# Side chains against a YCII-related protein from Blautia

The binder covers a surface made mostly of β-strands, on a YCII-related domain-containing protein from Blautia. One target strand offers its backbone for pairing, with glutamates among its side chains and a short loop just before it. Neighbouring strands display a patch of aliphatic and aromatic residues.

Target sequence: MKYVLIFSDGESIEAETCETRKEAHEKMVKSYEKYYPEDQNETWADMSYLGEESALLYLNGDGTCCWSIYAV

Starting design, a 94-residue minibinder: SKLRYRFKNVSSASARLGKDIIQALFANPRRALEILEEEGLEIETYDELEDLLNKMGISFDDIISFFKELGLSSEEIDQIIEQRLAKVRELRSQ

Computed backbone of the complex, before any changes:
């Protein structure tokens, strides 16, 4: 079984294969933290989430980033 | 392996909508459902998705080739697409 981490910033799709769910999740968390806006507004922060197999990040009203992890 | 697919030639409103649909299908299925409902569209199957995207100007074959270049088999790509379509159907029924 392998895992695929899919990311979208609204302009492109980025995908990465991982050997374990833990690896895919750790990469998702690092990516989410990398994109997290400095001085993110509280409203947008409340609408954003970082979960076990998906994440949604509002970029302070300037768009969104989304992540999903799939087992295949 | 890790790859990035940039949509090109998405200048028409139809192509931009198709880009938004397929990106959301893979990364944010609730958003995909919202778009489909706003536009009065319903996609149940792989073939319906393929037909819709191609009509809108988004090359479905290029997206499949992207996942193949990532190292996924045809069966694995089909599984992802079917899982995403199933997730949208599940969300619609809630």
């Amino acid at each position: 079984m392998k895992y695929v981490l899919i990311f979208s910033d609204g302009e492109s799709i980025e995908a990465e294969t991982c050997e374990t769910r833990k690896e895919a999740h750790e990469k998702m968390v690092k990516s989410y933290e990398k994109y997290y806006p400095e001085d993110q507004n509280e409203t947008w922060a409340d609408m954003s989430y970082l979960g076990e197999e998906s994440a949604l990040l509002y970029l302070n009203g300037d768009g969104t980033c989304c992540w999903s992890i799939y087992a295949v | 392996s890790k790859l990035r697919y940039r949509f090109k030639n998405v200048s028409s409103a139809s192509a931009r909508l198709g880009k938004d649909i397929i990106q959301a299908l893979f990364a944010n299925p609730r958003r995909a459902l919202e778009i489909l409902e706003e536009e009065g569209l319903e996609i149940e199957t792989y073939d319906e998705l393929e037909d819709l995207l191609n009509k809108m100007g988004i090359s479905f074959d290029d997206i499949i080739s992207f996942f193949k270049e990532l190292g996924l088999s045809s069966e694995e790509i089909d599984q992802i697409i079917e899982q995403r379509l199933a997730k949208v159907r599940e969300l619609r029924s809630q």

The binder lays its first strand alongside target residues Ile13 to Thr17 and rests its helices on the adjoining patch. Every structure and verdict here comes from computation, and no affinity has been measured. Each variant is built on the best design so far, called the baseline, and compared with it. Substitutions always refer to the binder.

## K2N

Problem: How does K2N, in the binder's strand, fare?

Solution: It underperforms in silico. Binder Lys2 lies against target Glu14 and Glu16 and forms a salt bridge with Glu14. Short, neutral asparagine only grazes them, so the lost charge and reach probably both matter.

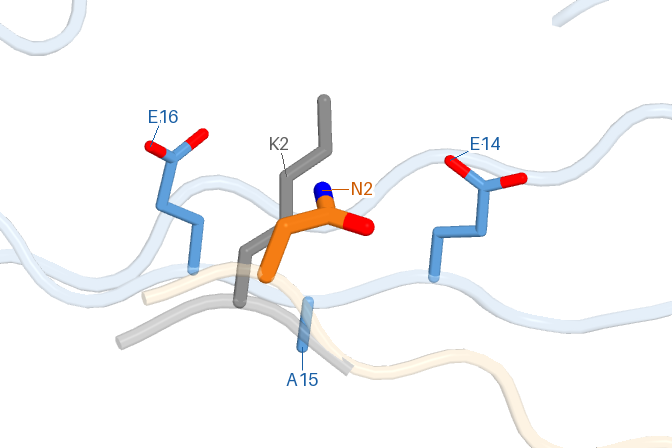
K2N beside target Glu14, Ala15 and Glu16, with the old side chain gray, the new one orange and target residues blue. Here and below, any dashes link polar atoms that lie close in one sampled model; the discussion ignores those that don't recur across predictions.

## N28D and L70S

Problem: What follows from pairing N28D, in a loop, with L70S, in helix 4?

Solution: The variant is a poorer predicted binder. Binder Asn28 rests on target Cys66, and binder Leu70 covers target Ala15 and Thr17. Both replacements keep only faint contact. Either loss of packing could be responsible.

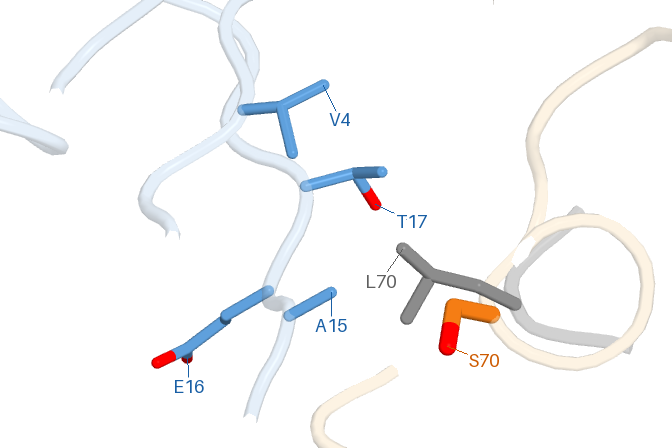
L70S with target Val4, Ala15, Glu16 and Thr17.

## D20Y and F26L

Problem: What do D20Y and F26L do together in helix 1?

Solution: The pair outperforms the baseline in silico, and both substitutions are carried forward. Neither aspartate nor tyrosine at position 20 touches the target steadily in this comparison. Leu26 keeps phenylalanine's packing on target Ile6 and its backbone hydrogen bond to target Tyr70, but loses Ile13. Binder Gln23 gains a hydrogen bond to the backbone of target Gly10. A smaller residue may let the helix settle, though neither substitution can be credited alone.

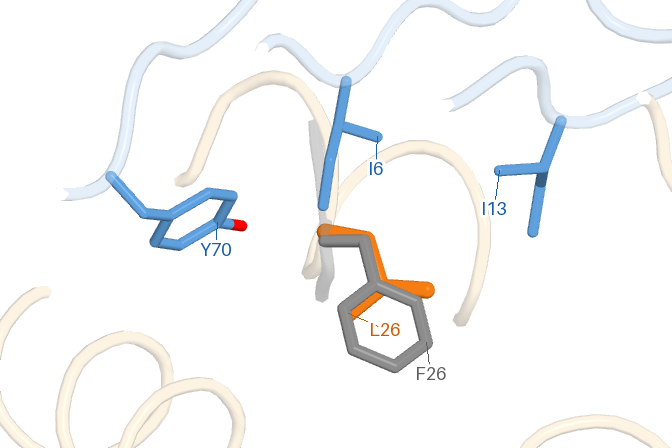
F26L with target Ile6, Ile13 and Tyr70.

## L3P

Problem: What is the effect of L3P, within the binder's strand?

Solution: Binding is predicted to be weaker. Position 3 still pairs with the backbone of target Ala15, but binder Ser1 loses its hydrogen bonds to target Thr17. Proline has a constrained backbone and no amide hydrogen, which may fray the end of the strand.

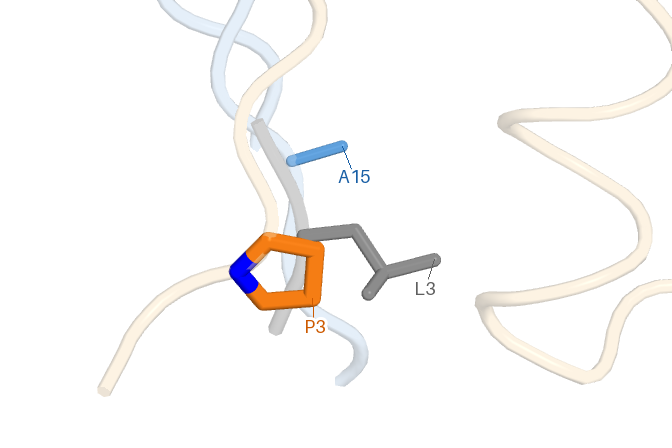
L3P with target Ala15.

## Q23M

Problem: How does Q23M, in helix 1, compare?

Solution: Predicted binding is about the same, and the baseline stays. Binder Gln23 hydrogen-bonds to target Ser8 and the backbone of Gly10, Glu11 and Ser12. Methionine forms none of these bonds and instead lies along target Gly10 to Ile13. The bonds apparently offer no net advantage over nonpolar contact.

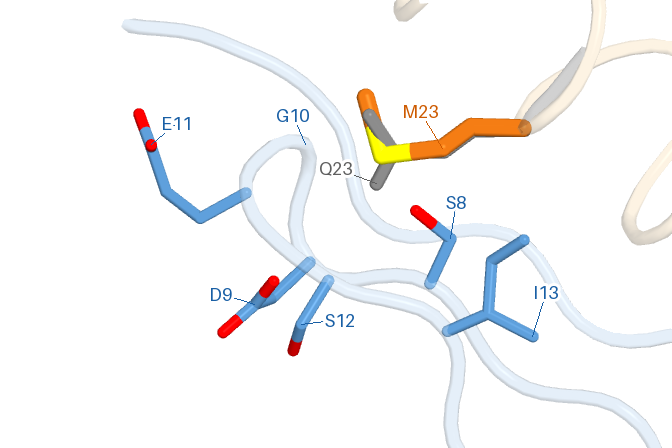
Q23M with target Ser8 through Ile13.

## L70A

Problem: What happens with L70A, in helix 4?

Solution: This variant is far less likely to bind, by the model. Alanine scarcely reaches target Ala15 and Thr17, which leucine covers. Binder Phe66 and Phe67 pick up contacts along that target strand without making up the loss. Leucine's nonpolar bulk seems to be needed here.

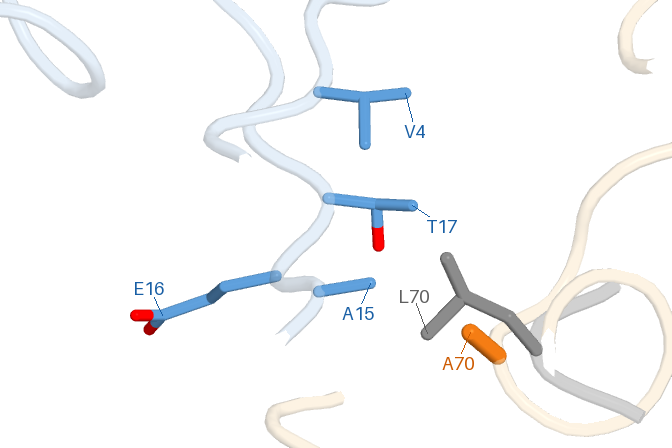
L70A with target Val4, Ala15, Glu16 and Thr17.

## L26E and A27P

Problem: How does helix 1 respond to L26E with A27P?

Solution: The result is a much poorer predicted binder. Glu26 gives up leucine's contact with target Ile6 and its backbone bond to target Tyr70. Pro27 loses alanine's backbone bonds to target Ser68 and sits by target Tyr49, Ala55 and Leu56 instead. A charge near a nonpolar patch and a missing amide hydrogen are both plausible causes.

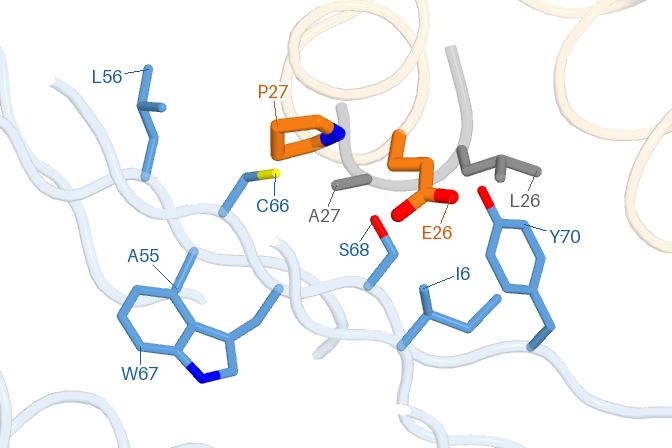
L26E and A27P, with the old binder laid onto the new pose, near target Ile6, Ala55, Leu56, Cys66, Ser68 and Tyr70.

## K2R and A27K

Problem: What comes of K2R in the strand plus A27K in helix 1?

Solution: The variant underperforms by a wide margin in silico. Arg2 preserves the salt bridge to target Glu14 but comes near the like charge of target Lys34. Lys27 reaches target Ser8, yet loses alanine's backbone-to-backbone bond with target Ser68, and binder Asn28 slips off target Cys66. Crowding at position 27 is a reasonable suspect, although arginine may share the blame.

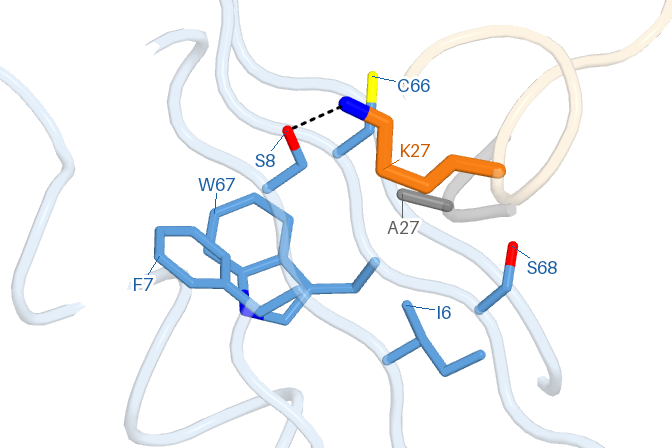
A27K with target Ile6 to Ser8 and Cys66 to Ser68.

## L3V

Problem: Where does L3V, in the strand, leave the design?

Solution: It is less likely to bind, by the model. Valine retains leucine's backbone pairing with target Ala15, and no contact is lost elsewhere. Since valine usually suits strands, neither that preference nor the contacts explain the result.

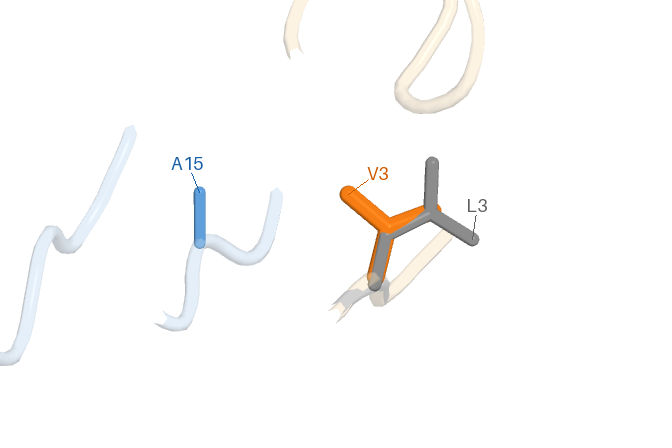
L3V with target Ala15.

## K2E

Problem: What does the charge reversal K2E do in the strand?

Solution: The variant is predicted to bind much more weakly. Lysine's salt bridge disappears, and the new carboxylate sits close to target Glu14 and Glu16. Repulsion would explain why this costs more than neutral asparagine does.

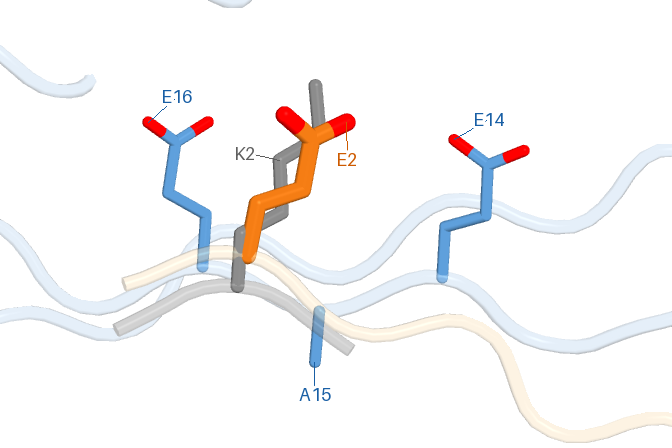
K2E with target Glu14, Ala15 and Glu16.

## N28Q and F66R

Problem: How does N28Q in the loop fare alongside F66R in helix 4?

Solution: Together they give a far poorer predicted binder. Gln28 keeps asparagine's contacts with target Tyr49 and Cys66 but drops its hydrogen bond to the backbone of target Ala55. Binder Phe66 rests on target Ala15, whereas arginine finds no lasting partner. Losing that nonpolar cover may be important, but the two effects cannot be separated.

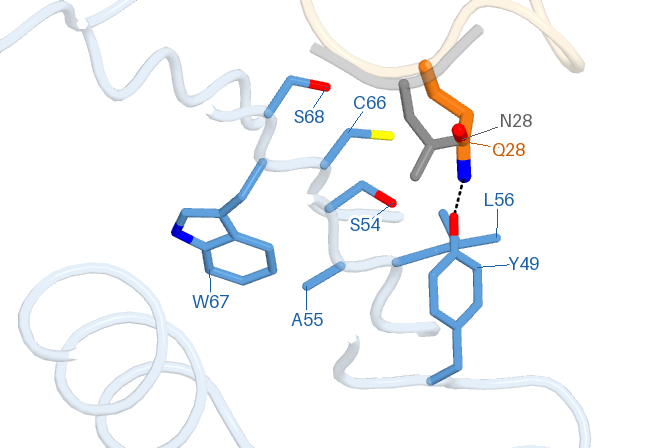
N28Q with target Tyr49, Ser54 to Leu56 and Cys66 to Ser68.

## R4L

Problem: What is the outcome of R4L, in the strand?

Solution: It underperforms in silico. Binder Arg4 makes salt bridges with target Asp9 and Glu14 and a hydrogen bond to Ser12. Leucine touches Ser12 and Glu14 but supplies neither charge nor a side-chain donor, which this acidic surface appears to favor.

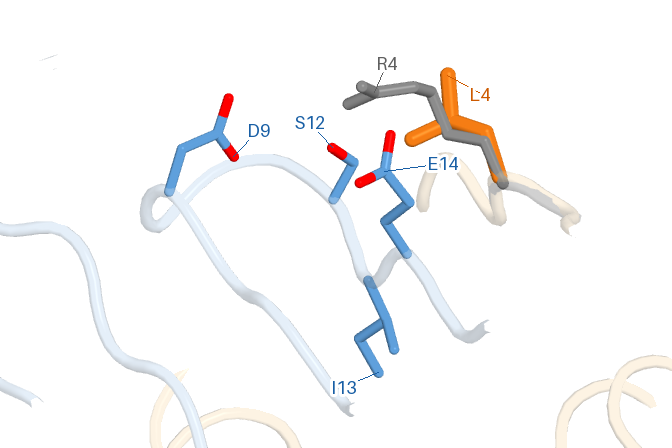
R4L with target Asp9, Ser12, Ile13 and Glu14.

## A27I

Problem: How does A27I, in helix 1, change the prediction?

Solution: Weaker binding is predicted. Isoleucine touches target Ile6, Phe7, Ser8, Cys66 and Trp67, but alanine's backbone bonds to target Ser68 are gone. The larger side chain probably holds the backbone away, so broader contact comes at the expense of a close fit.

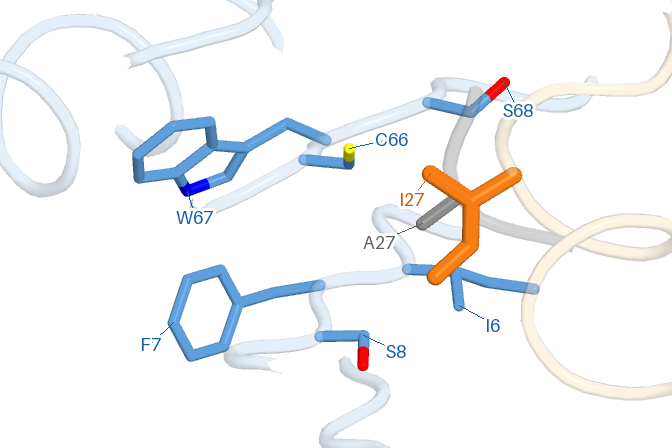
A27I with target Ile6 to Ser8 and Cys66 to Ser68.

## Q23A

Problem: What results from Q23A, in helix 1?

Solution: The variant is more likely to bind, by the model, and becomes the baseline. Alanine sheds glutamine's hydrogen bonds and touches only target Ile13. Meanwhile, binder Lys19, Tyr20 and Ala27 gain packing on target Glu11, Gly10 and Phe7, respectively, although binder Arg4 loses its bridge to target Asp9. A small residue may let the helix sit closer, which would also explain why long methionine brings no gain.

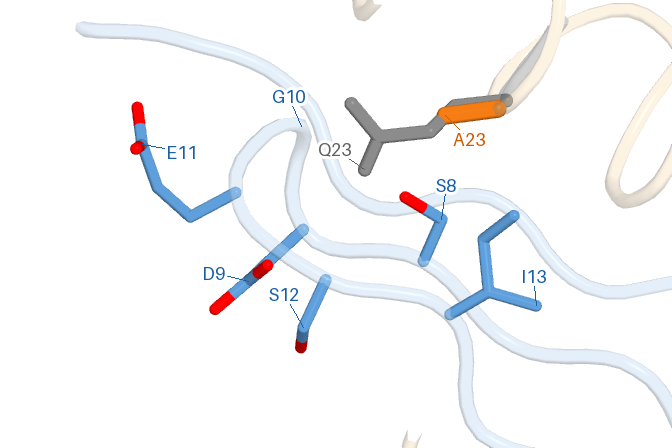
Q23A with target Ser8 through Ile13.

## Y5Q and K19H

Problem: What happens when Y5Q in the strand joins K19H in helix 1?

Solution: The pair underperforms severely in silico. Gln5 maintains tyrosine's backbone pairing with target Ile13. Binder Lys19 forms a salt bridge with target Glu11, while shorter, mostly neutral histidine makes no steady contact. The lost bridge is the visible candidate, but removing the tyrosine ring could also contribute.

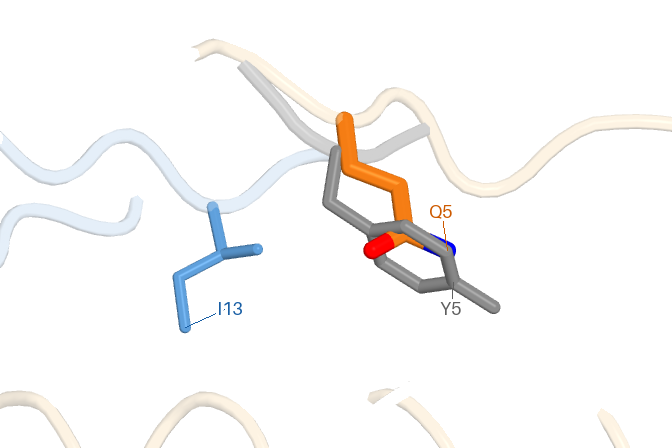
Y5Q with target Ile13.

## R84A

Problem: How does R84A, in helix 5, perform?

Solution: It is predicted to bind more tightly and is kept in the baseline. Arginine's hydrogen bond to target Ser68 goes, but alanine still rests on target Tyr70. Binder Ile80 gains contact with target Val4, and binder Glu76 with target Lys2. Removing a long, charged side chain perhaps lets this helix lie more snugly.

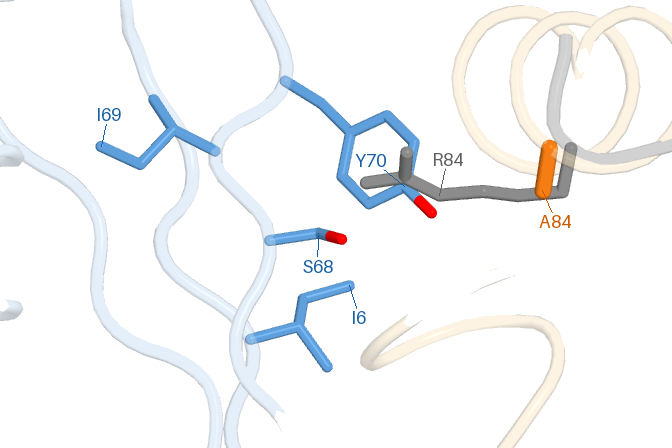
R84A with target Ile6, Ser68, Ile69 and Tyr70.

## R31N and L70A

Problem: What does R31N in helix 2 do together with L70A in helix 4?

Solution: The combination is a poorer predicted binder and is not kept. Binder Arg31 spans target Leu56 and Cys66, while asparagine reaches only Cys66. Ala70 again leaves target Ala15 and Thr17 largely uncovered. L70A alone is costly on an earlier baseline, so it may account for the decline, leaving the effect of R31N uncertain.

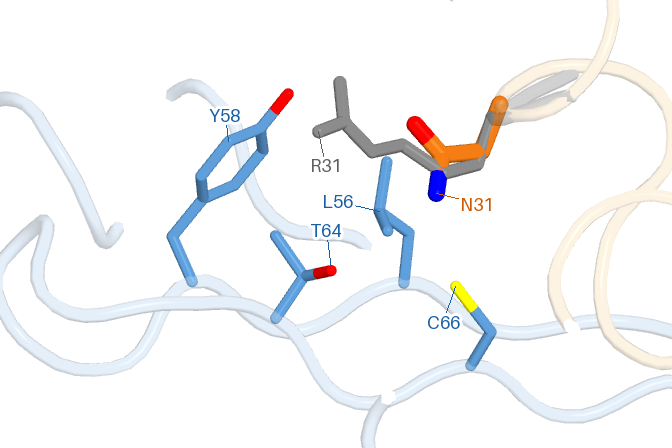
R31N with target Leu56, Tyr58, Thr64 and Cys66.

## The resulting design

The best design carries D20Y, Q23A, F26L and R84A. It is a far better predicted binder than the starting design, and its interface is modelled with confidence.

Final sequence: SKLRYRFKNVSSASARLGKYIIAALLANPRRALEILEEEGLEIETYDELEDLLNKMGISFDDIISFFKELGLSSEEIDQIIEQALAKVRELRSQ

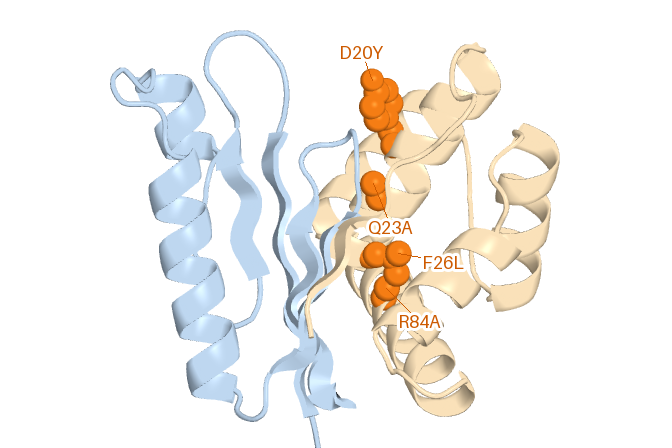
The final complex, with the target pale blue, the binder pale orange and side chains that differ from the start as orange spheres.

## What this target wants

The predictions favor a binder strand that pairs with target Ile13, Ala15 and Thr17 and presents positive side chains to the nearby glutamates. Binder Lys2 and Arg4 do this at target Glu14. Binder Lys19 likewise meets target Glu11, though its contribution is not isolated. Leucine is preferred to proline or valine at binder position 3.

They also favor nonpolar cover over the target's strands. The clearest case is binder Leu70 on target Ala15 and Thr17. Support for binder Phe66 on target Ala15, and binder Leu26 on target Ile6, comes only from paired substitutions, as does support for binder Asn28 by target Tyr49 and Ala55.

Where the helices approach closely, small residues do best in the model. Alanine suits binder positions 23 and 84 even at the cost of side-chain hydrogen bonds, and at 27 it preserves backbone bonding to target Ser68. The predictions argue against negative charge at binder position 2, a nonpolar residue at 4, bulk or proline at 27, and a short side chain at 70.